Edits to a minibinder against the molybdopterin synthase catalytic subunit

The starting design is a 63-residue minibinder that lays its β-strands and both terminal loops against the catalytic subunit of molybdopterin synthase. All structures and outcomes here are predicted rather than measured, and real binding may differ.

Target sequence: MHEQIRPSFALSDAPLQVEALRQALEHPRAGAFASFEGWVRNHNDGRSVAGLRYEAYAALAQAEGQRVLDEAMTRFSILQAQCVHRVGELGIGEMAVWVGVSAAHRGAAFEACRFIIDEVKARVPIWKHEHYLEGDAGWLHPESQ

Starting binder sequence: MEPLFRVERIPVAEFAARFGVDPADLPGGSFQRQEGDQQVWAYYDPAADPDHIDVIYPLGEKF

Folding the sequences together gives this model.
């Protein structure tokens, strides 16, 4: 008898606490856990980045994110899932988004984790503003990543 | 701080006329619409306020 717990999508204006996020997804029936971490990089579109800011309309983002997670629970054989996206000002290397999935078996955990981050990126309206370093503009290559 | 999106709270009738939808067909929750060349979002909570809907316009780059 499989028991599913309602998944959650949340916004956080504070740094993400990875150990606590992972512990919340422990489950006695889980044989697998998969997670994704998105980090702020020091470059974007060939330009050097000093940091960035994320903003969202909370009710809208929560509704869209919750729909993604509910779809994941329906589509994959998983026990629990969570996604937390940071808002506010972030520096290089800070975690912008965390996804976690616990499942009986690894296949579903990986598939659901990938589905969640791909769909959150595509569907959840969270907007960003990069803070670029001034001196890099003259050396950008259009196809740099 | 410069905002990355703006919210316009309008009567449902105005939303329906602006976006060419039947007010009776508006779902609660969130959905997307197109206004000109711009993608916009809407958030409608009819249990809280059946007569108004929020339209969210991006001002910055999406994540």
């Amino acid at each position: 008898m499989h028991e599913q717990i309602r998944p959650s999508f949340a916004l956080s204006d504070a740094p993400l606490q990875v150990e606590a996020l992972r512990q919340a997804l422990e489950h006695p029936r889980a044989g697998a856990f998969a997670s994704f971490e998105g980090w702020v990089r020091n470059h974007n579109d060939g330009r050097s980045v000093a940091g960035l800011r994320y903003e969202a309309y909370a009710a809208l983002a929560q509704a869209e994110g919750q729909r993604v997670l509910d779809e994941a629970m329906t589509r994959f054989s998983i026990l629990q899932a969570q996604c937390v996206h940071r808002v506010g000002e972030l520096g290089i290397g800070e975690m912008a988004v965390w996804v976690g999935v616990s499942a009986a078996h690894r296949g579903a955990a990986f598939e659901a984790c990938r589905f969640i981050i791909d769909e959150v990126k595509a569907r959840v309206p969270i907007w960003k503003h990069e803070h670029y370093l001034e001196g890099d503009a003259g050396w950008l290559h259009p196809e740099s990543q | 701080m410069e905002p990355l999106f703006r919210v316009e709270r309008i009567p449902v009738a105005e939303f329906a006329a602006r976006f060419g939808v039947d007010p009776a067909d508006l779902p609660g929750g969130s959905f997307q619409r197109q206004e000109g060349d711009q993608q916009v979002w809407a958030y409608y909570d009819p249990a809280a306020d059946p007569d108004h809907i929020d339209v969210i316009y991006p001002l910055g780059e999406k994540f």

At the center of the interface, binder residues F5, V7, W41, Y43, I56 and P58 cover a largely hydrophobic surface around target Y57, L60, P125 and W127. The binder's two ends form backbone hydrogen bonds along target strands and an adjoining loop, while its S30 reaches E64 and R67 on a target helix. Each step edits the best design so far and is compared with it.

Step 1 makes F5W, enlarging a binder ring that rests against target E55, A56, Y57 and W127. The edit is computed to be strongly unfavorable. The binder can no longer be placed reliably, perhaps because the site has too little room for an indole.

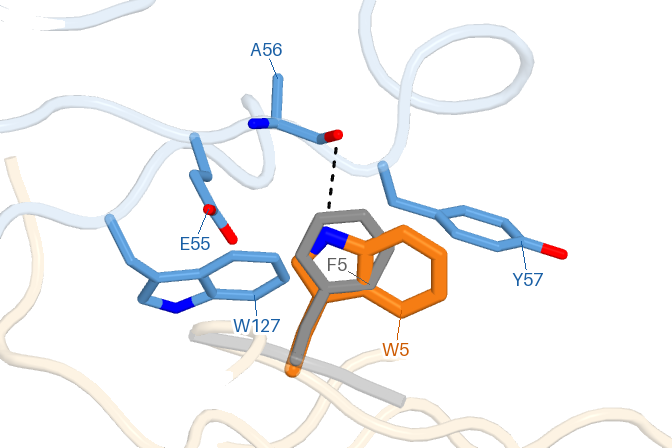
F5W beside target E55, A56, Y57 and W127, with the old side chain in gray, the new one in orange and target residues in blue. Only one of the repeated predictions is pictured each time, with dashes for its possible hydrogen bonds; the text goes by what most predictions agree on, which may be fewer bonds.

Step 2 combines G60E and K62Y in the binder's tail, where the glycine grazes target W127 and K128 and the lysine hydrogen-bonds to the target backbone at K121, A122 and V124. The modelled interaction gets much weaker, leaving no dependable arrangement. Losing either the glycine's flexibility or the lysine's amino group could be responsible.

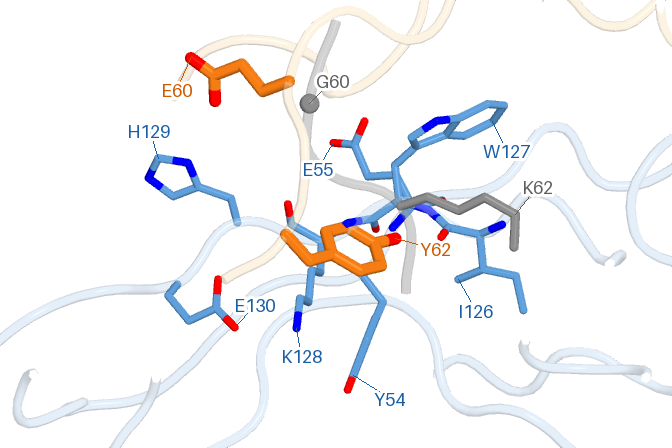
G60E and K62Y, overlaid on the earlier design's pose, near target Y54, E55 and I126 through E130.

Step 3 pairs M1E, at a residue touching target R53, with W41F, at a ring contacting target L60, P125 and W127. The prediction is essentially unchanged, and neither edit is kept. The glutamate forms a salt bridge with target R53 but approaches the like-charged target E89. The phenylalanine retains the tryptophan's partners, while binder K62 loses its bonds to target K121 and V124, so gains and losses may cancel.

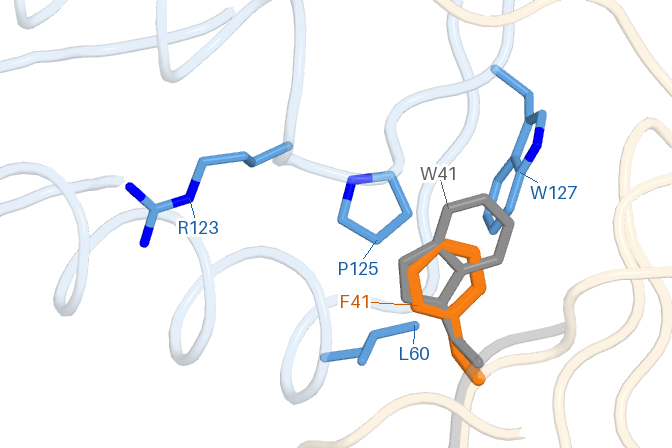
W41F with target L60, R123, P125 and W127.

In step 4, P58V replaces a strand proline lying against target W127. This is computed to be unfavorable, and the binder's placement becomes uncertain. Proline rings often stack well on aromatic faces, a fit that branched valine may not reproduce.

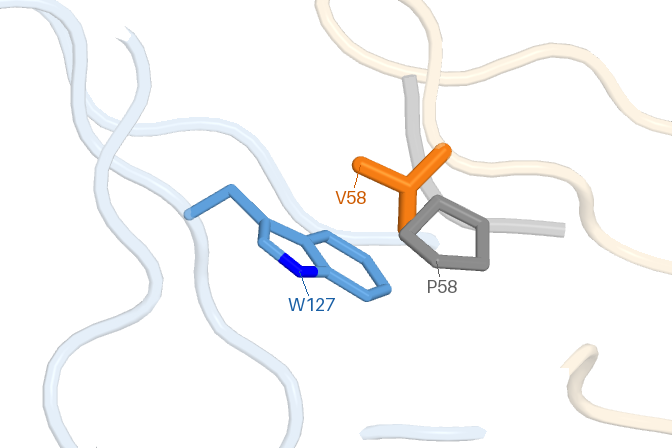
P58V next to target W127.

Step 5 tries W41L, putting an aliphatic side chain where the indole meets target L60, P125 and W127. The modelled interaction weakens, and no well-defined complex emerges. Since phenylalanine is tolerated in step 3, this site probably prefers a flat aromatic ring.

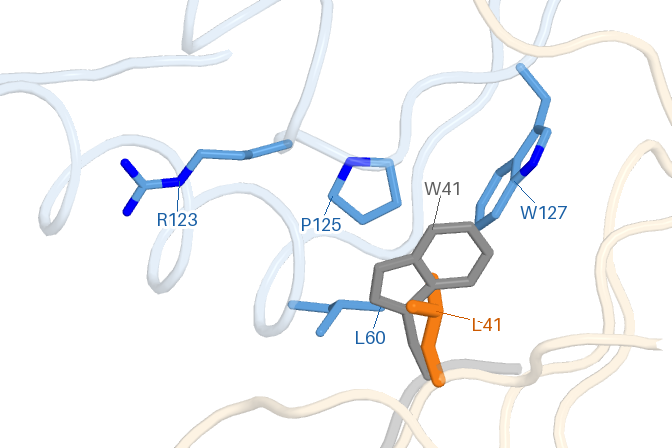
W41L among target L60, R123, P125 and W127.

Step 6 makes L4V and S30T. The leucine nestles among target R53, E55, W127, K128 and H129, and the serine hydrogen-bonds to target E64 and R67. Together the edits are computed to be unfavorable, with no trustworthy geometry to inspect. Valine may be too short to fill the leucine's place, although its effect is not isolated.

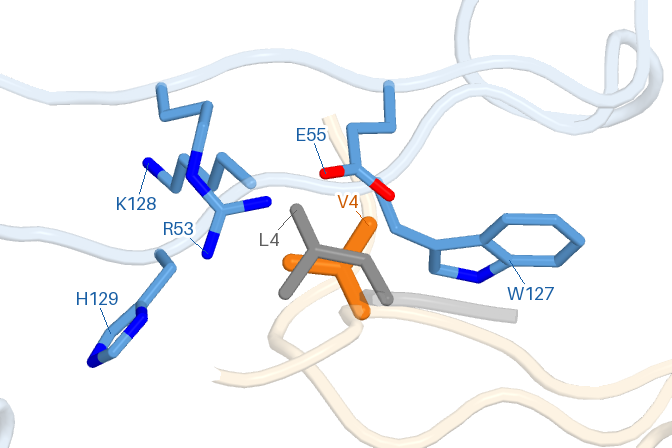
L4V with target R53, E55, W127, K128 and H129.

Step 7, S30F, swaps the serine bonded to target E64 and R67 for a bulky ring. The result is a weaker modelled interaction and an unsettled binding position. Phenylalanine lacks the hydroxyl and may crowd these charged helix residues.

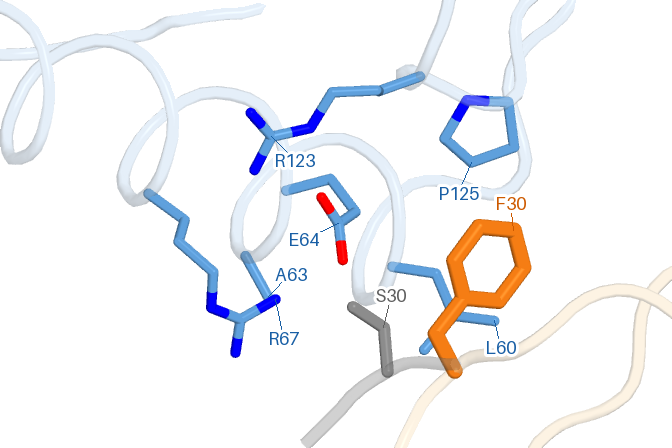
S30F near target L60, A63, E64, R67, R123 and P125.

Step 8 introduces E2L at a loop residue whose backbone hydrogen-bonds to target R53. The computed effect is neutral, so the starting design stays. Leucine makes the same bond, suggesting that the side chain matters little here.

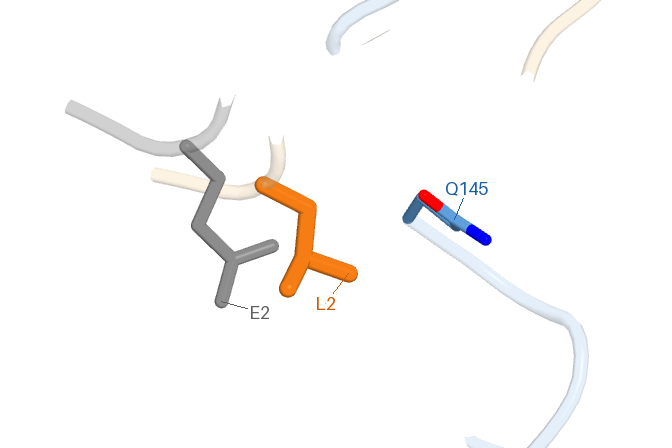
E2L with target Q145.

In step 9, W41Y exchanges the indole against target L60, P125 and W127 for a phenol. The modelled interaction gets much stronger, and this becomes the best design so far. Tyrosine keeps the same partners, while binder Q32 gains a hydrogen bond to the backbone of target R123 and binder K62 loses its bond to target V124. A smaller ring with a polar tip may let the sheet settle better. The contacts do not show why it outdoes phenylalanine, which was tried only alongside M1E.

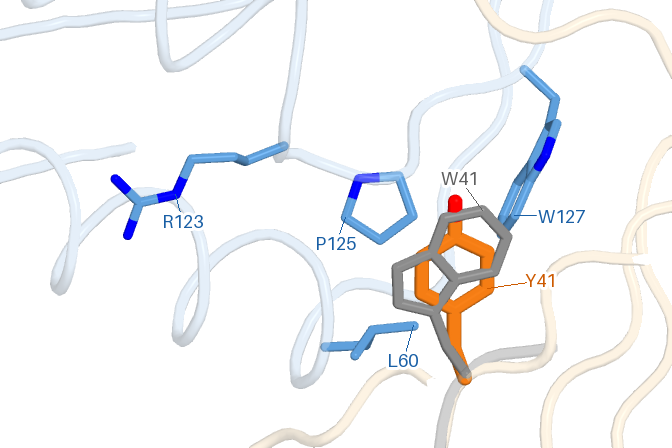
W41Y with target L60, R123, P125 and W127.

Step 10 adds G28A and S30T to the W41Y design. The loop glycine has no persistent target contact, and the serine bonds to target E64 and R67. The pair is computed to be highly unfavorable. Threonine keeps those bonds and reaches target L60, but binder Y43 loses contact with that leucine, and binder Q32 releases target R123. The alanine finds no lasting partner and may instead distort the loop.

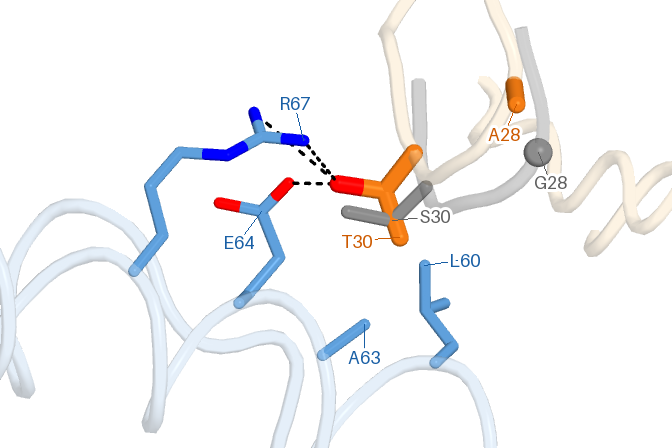
G28A and S30T near target L60, A63, E64 and R67.

Step 11 makes S30T alone, adding a methyl group to the residue facing target E64 and R67. The modelled interaction gets weaker, though less so than in step 10. Threonine retains the hydrogen bonds but leans on target L60 and A63 instead of E64, so its branch may sit awkwardly in this setting.

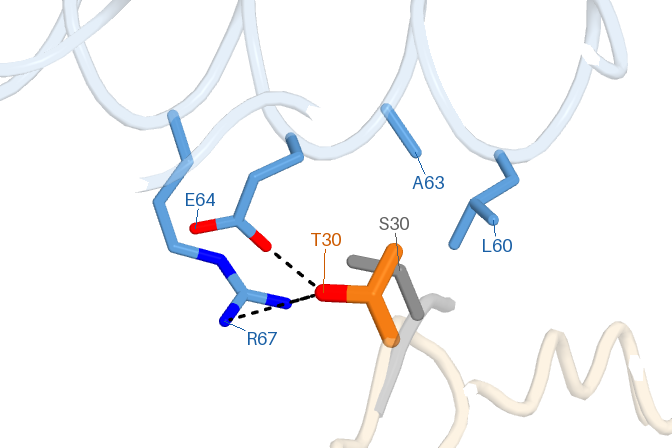
S30T beside target L60, A63, E64 and R67.

Step 12, H52R, alters a strand residue with no consistent target partner. It makes no appreciable difference to the prediction and is set aside. Arginine also fails to engage the target, probably because the position is too far away.

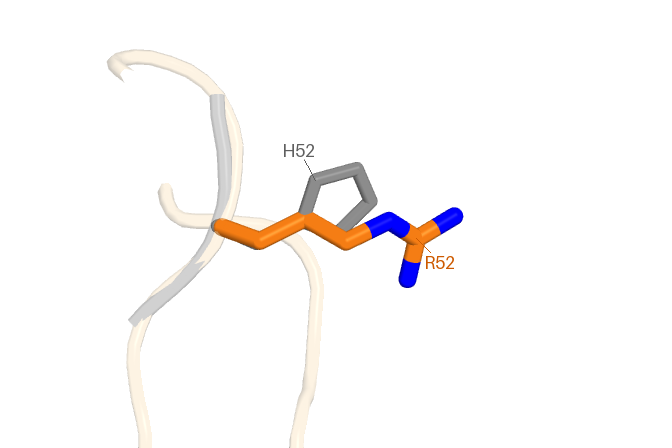
H52R, with no target residue near enough to draw.

Step 13 combines P27A, at a loop proline without a stable target contact, and S30T, at the serine bonded to target E64 and R67. The combination is computed to be favorable, and both edits are carried forward. The alanine's backbone hydrogen-bonds to target R67, while threonine keeps the serine's bonds and touches both target L60 and E64. Because S30T alone is unfavorable, P27A appears to make the difference, perhaps by freeing the loop to approach the helix. Whether it needs the threonine is untested.

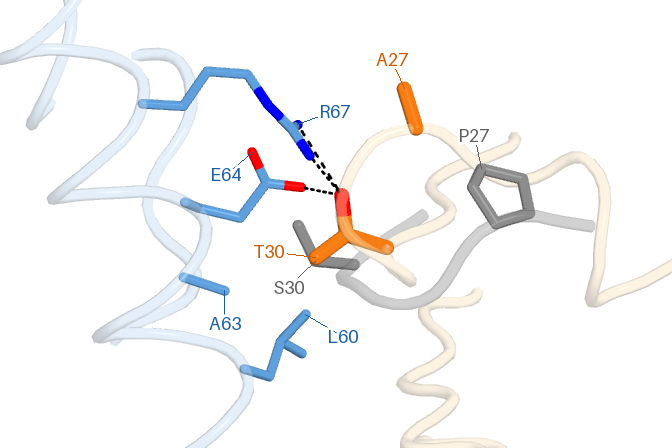
P27A and S30T with target L60, A63, E64 and R67.

In step 14, G28A replaces a glycine that now brushes target A63 and R67. A much weaker modelled interaction follows. The alanine holds no target contact, binder A27 loses its bond to target R67, and binder Q32 loses its bonds to target E64 and R123. Taken with step 10, this suggests that the loop needs glycine's small size or unusual backbone angles.

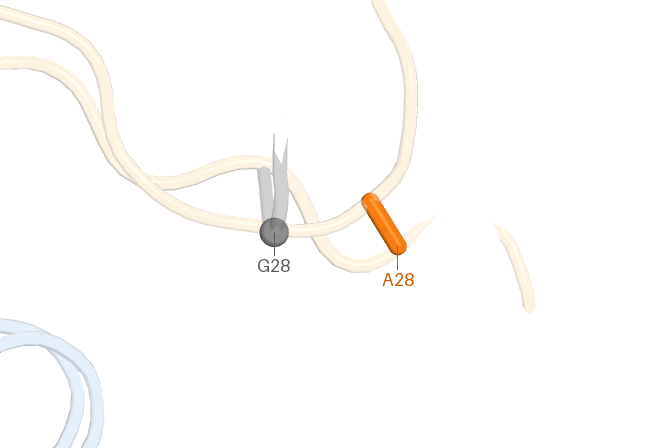
G28A, with the old binder overlaid on the new pose and no target residue near enough to draw.

Step 15 makes E61W and K62L. The glutamate lies against target K128, pairing with its backbone, close to the like-charged target E130. The lysine touches target P125 and bonds to the target backbone at K121 and A122. The edits are computed to be unfavorable by a wide margin. Tryptophan preserves only the backbone pairing, leucine contacts target P125 and W127 without the lysine's bonds, and binder F63 loses its backbone bond to target K121. As in step 2, removing the lysine is a plausible but unproven cause.

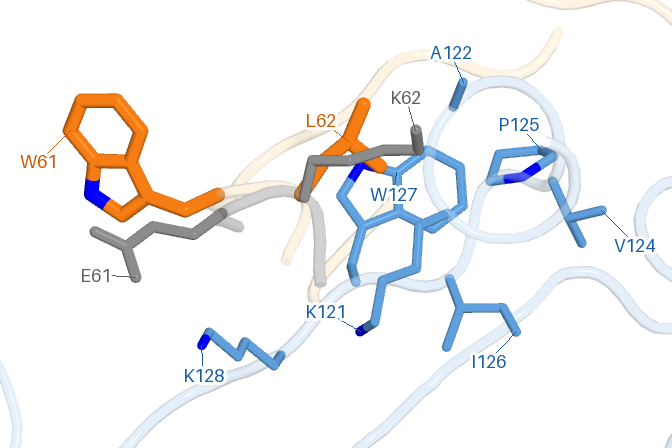
E61W and K62L beside target K121, A122 and V124 through K128.

Step 16 joins F5M, at the ring against target E55, A56, Y57 and W127, with P58W, at the proline on target W127. The modelled interaction weakens sharply. Methionine reaches only target A56 and Y57, while the new tryptophan takes over E55 and W127. Binder G28 gains a backbone bond to target R67, but binder M1, E2 and L4 all lose contact with target R53. The added bulk may displace the N-terminal segment, though either edit could contribute.

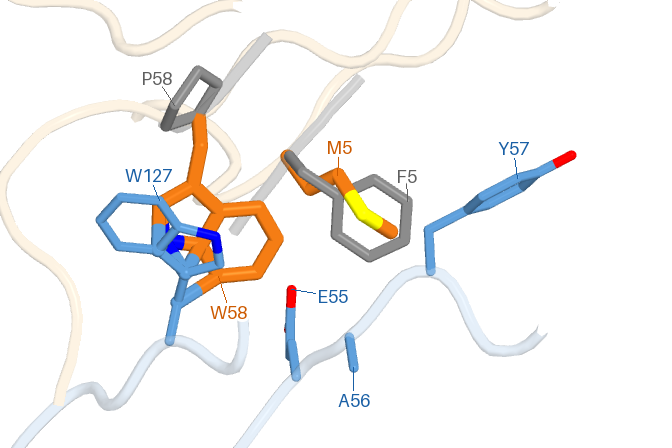
F5M and P58W with target E55, A56, Y57 and W127.

The best design overall comes from step 13 and carries P27A, S30T and W41Y. Its interface is predicted with confidence, and its modelled interaction is much stronger than that of the starting design.

Final binder sequence: MEPLFRVERIPVAEFAARFGVDPADLAGGTFQRQEGDQQVYAYYDPAADPDHIDVIYPLGEKF

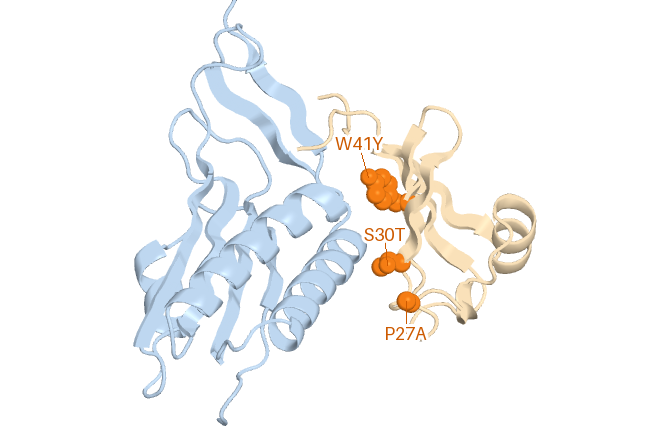
The final complex, with the target in pale blue, the binder in pale orange and the side chains changed by P27A, S30T and W41Y as orange spheres.

The predictions favor a binder that covers target Y57, L60, P125 and W127 with closely fitted rings: tyrosine at binder position 41, phenylalanine at 5 and proline at 58, supported by L4, Y43 and I56. Against target E64 and R67, they favor a small hydroxyl side chain at binder position 30, next to a loop with alanine at 27 and glycine at 28. Threonine at 30 is favored only together with P27A. In the binder's tail, they favor keeping the hydrogen bonds that E61, K62 and F63 make to the target backbone, although that evidence comes from paired edits. Binder positions 2 and 52 appear tolerant. The changes to avoid are tryptophan at 5, alanine at 28, a bulky ring at 30, leucine at 41, valine at 58 and, less certainly, hydrophobic replacements for binder K62.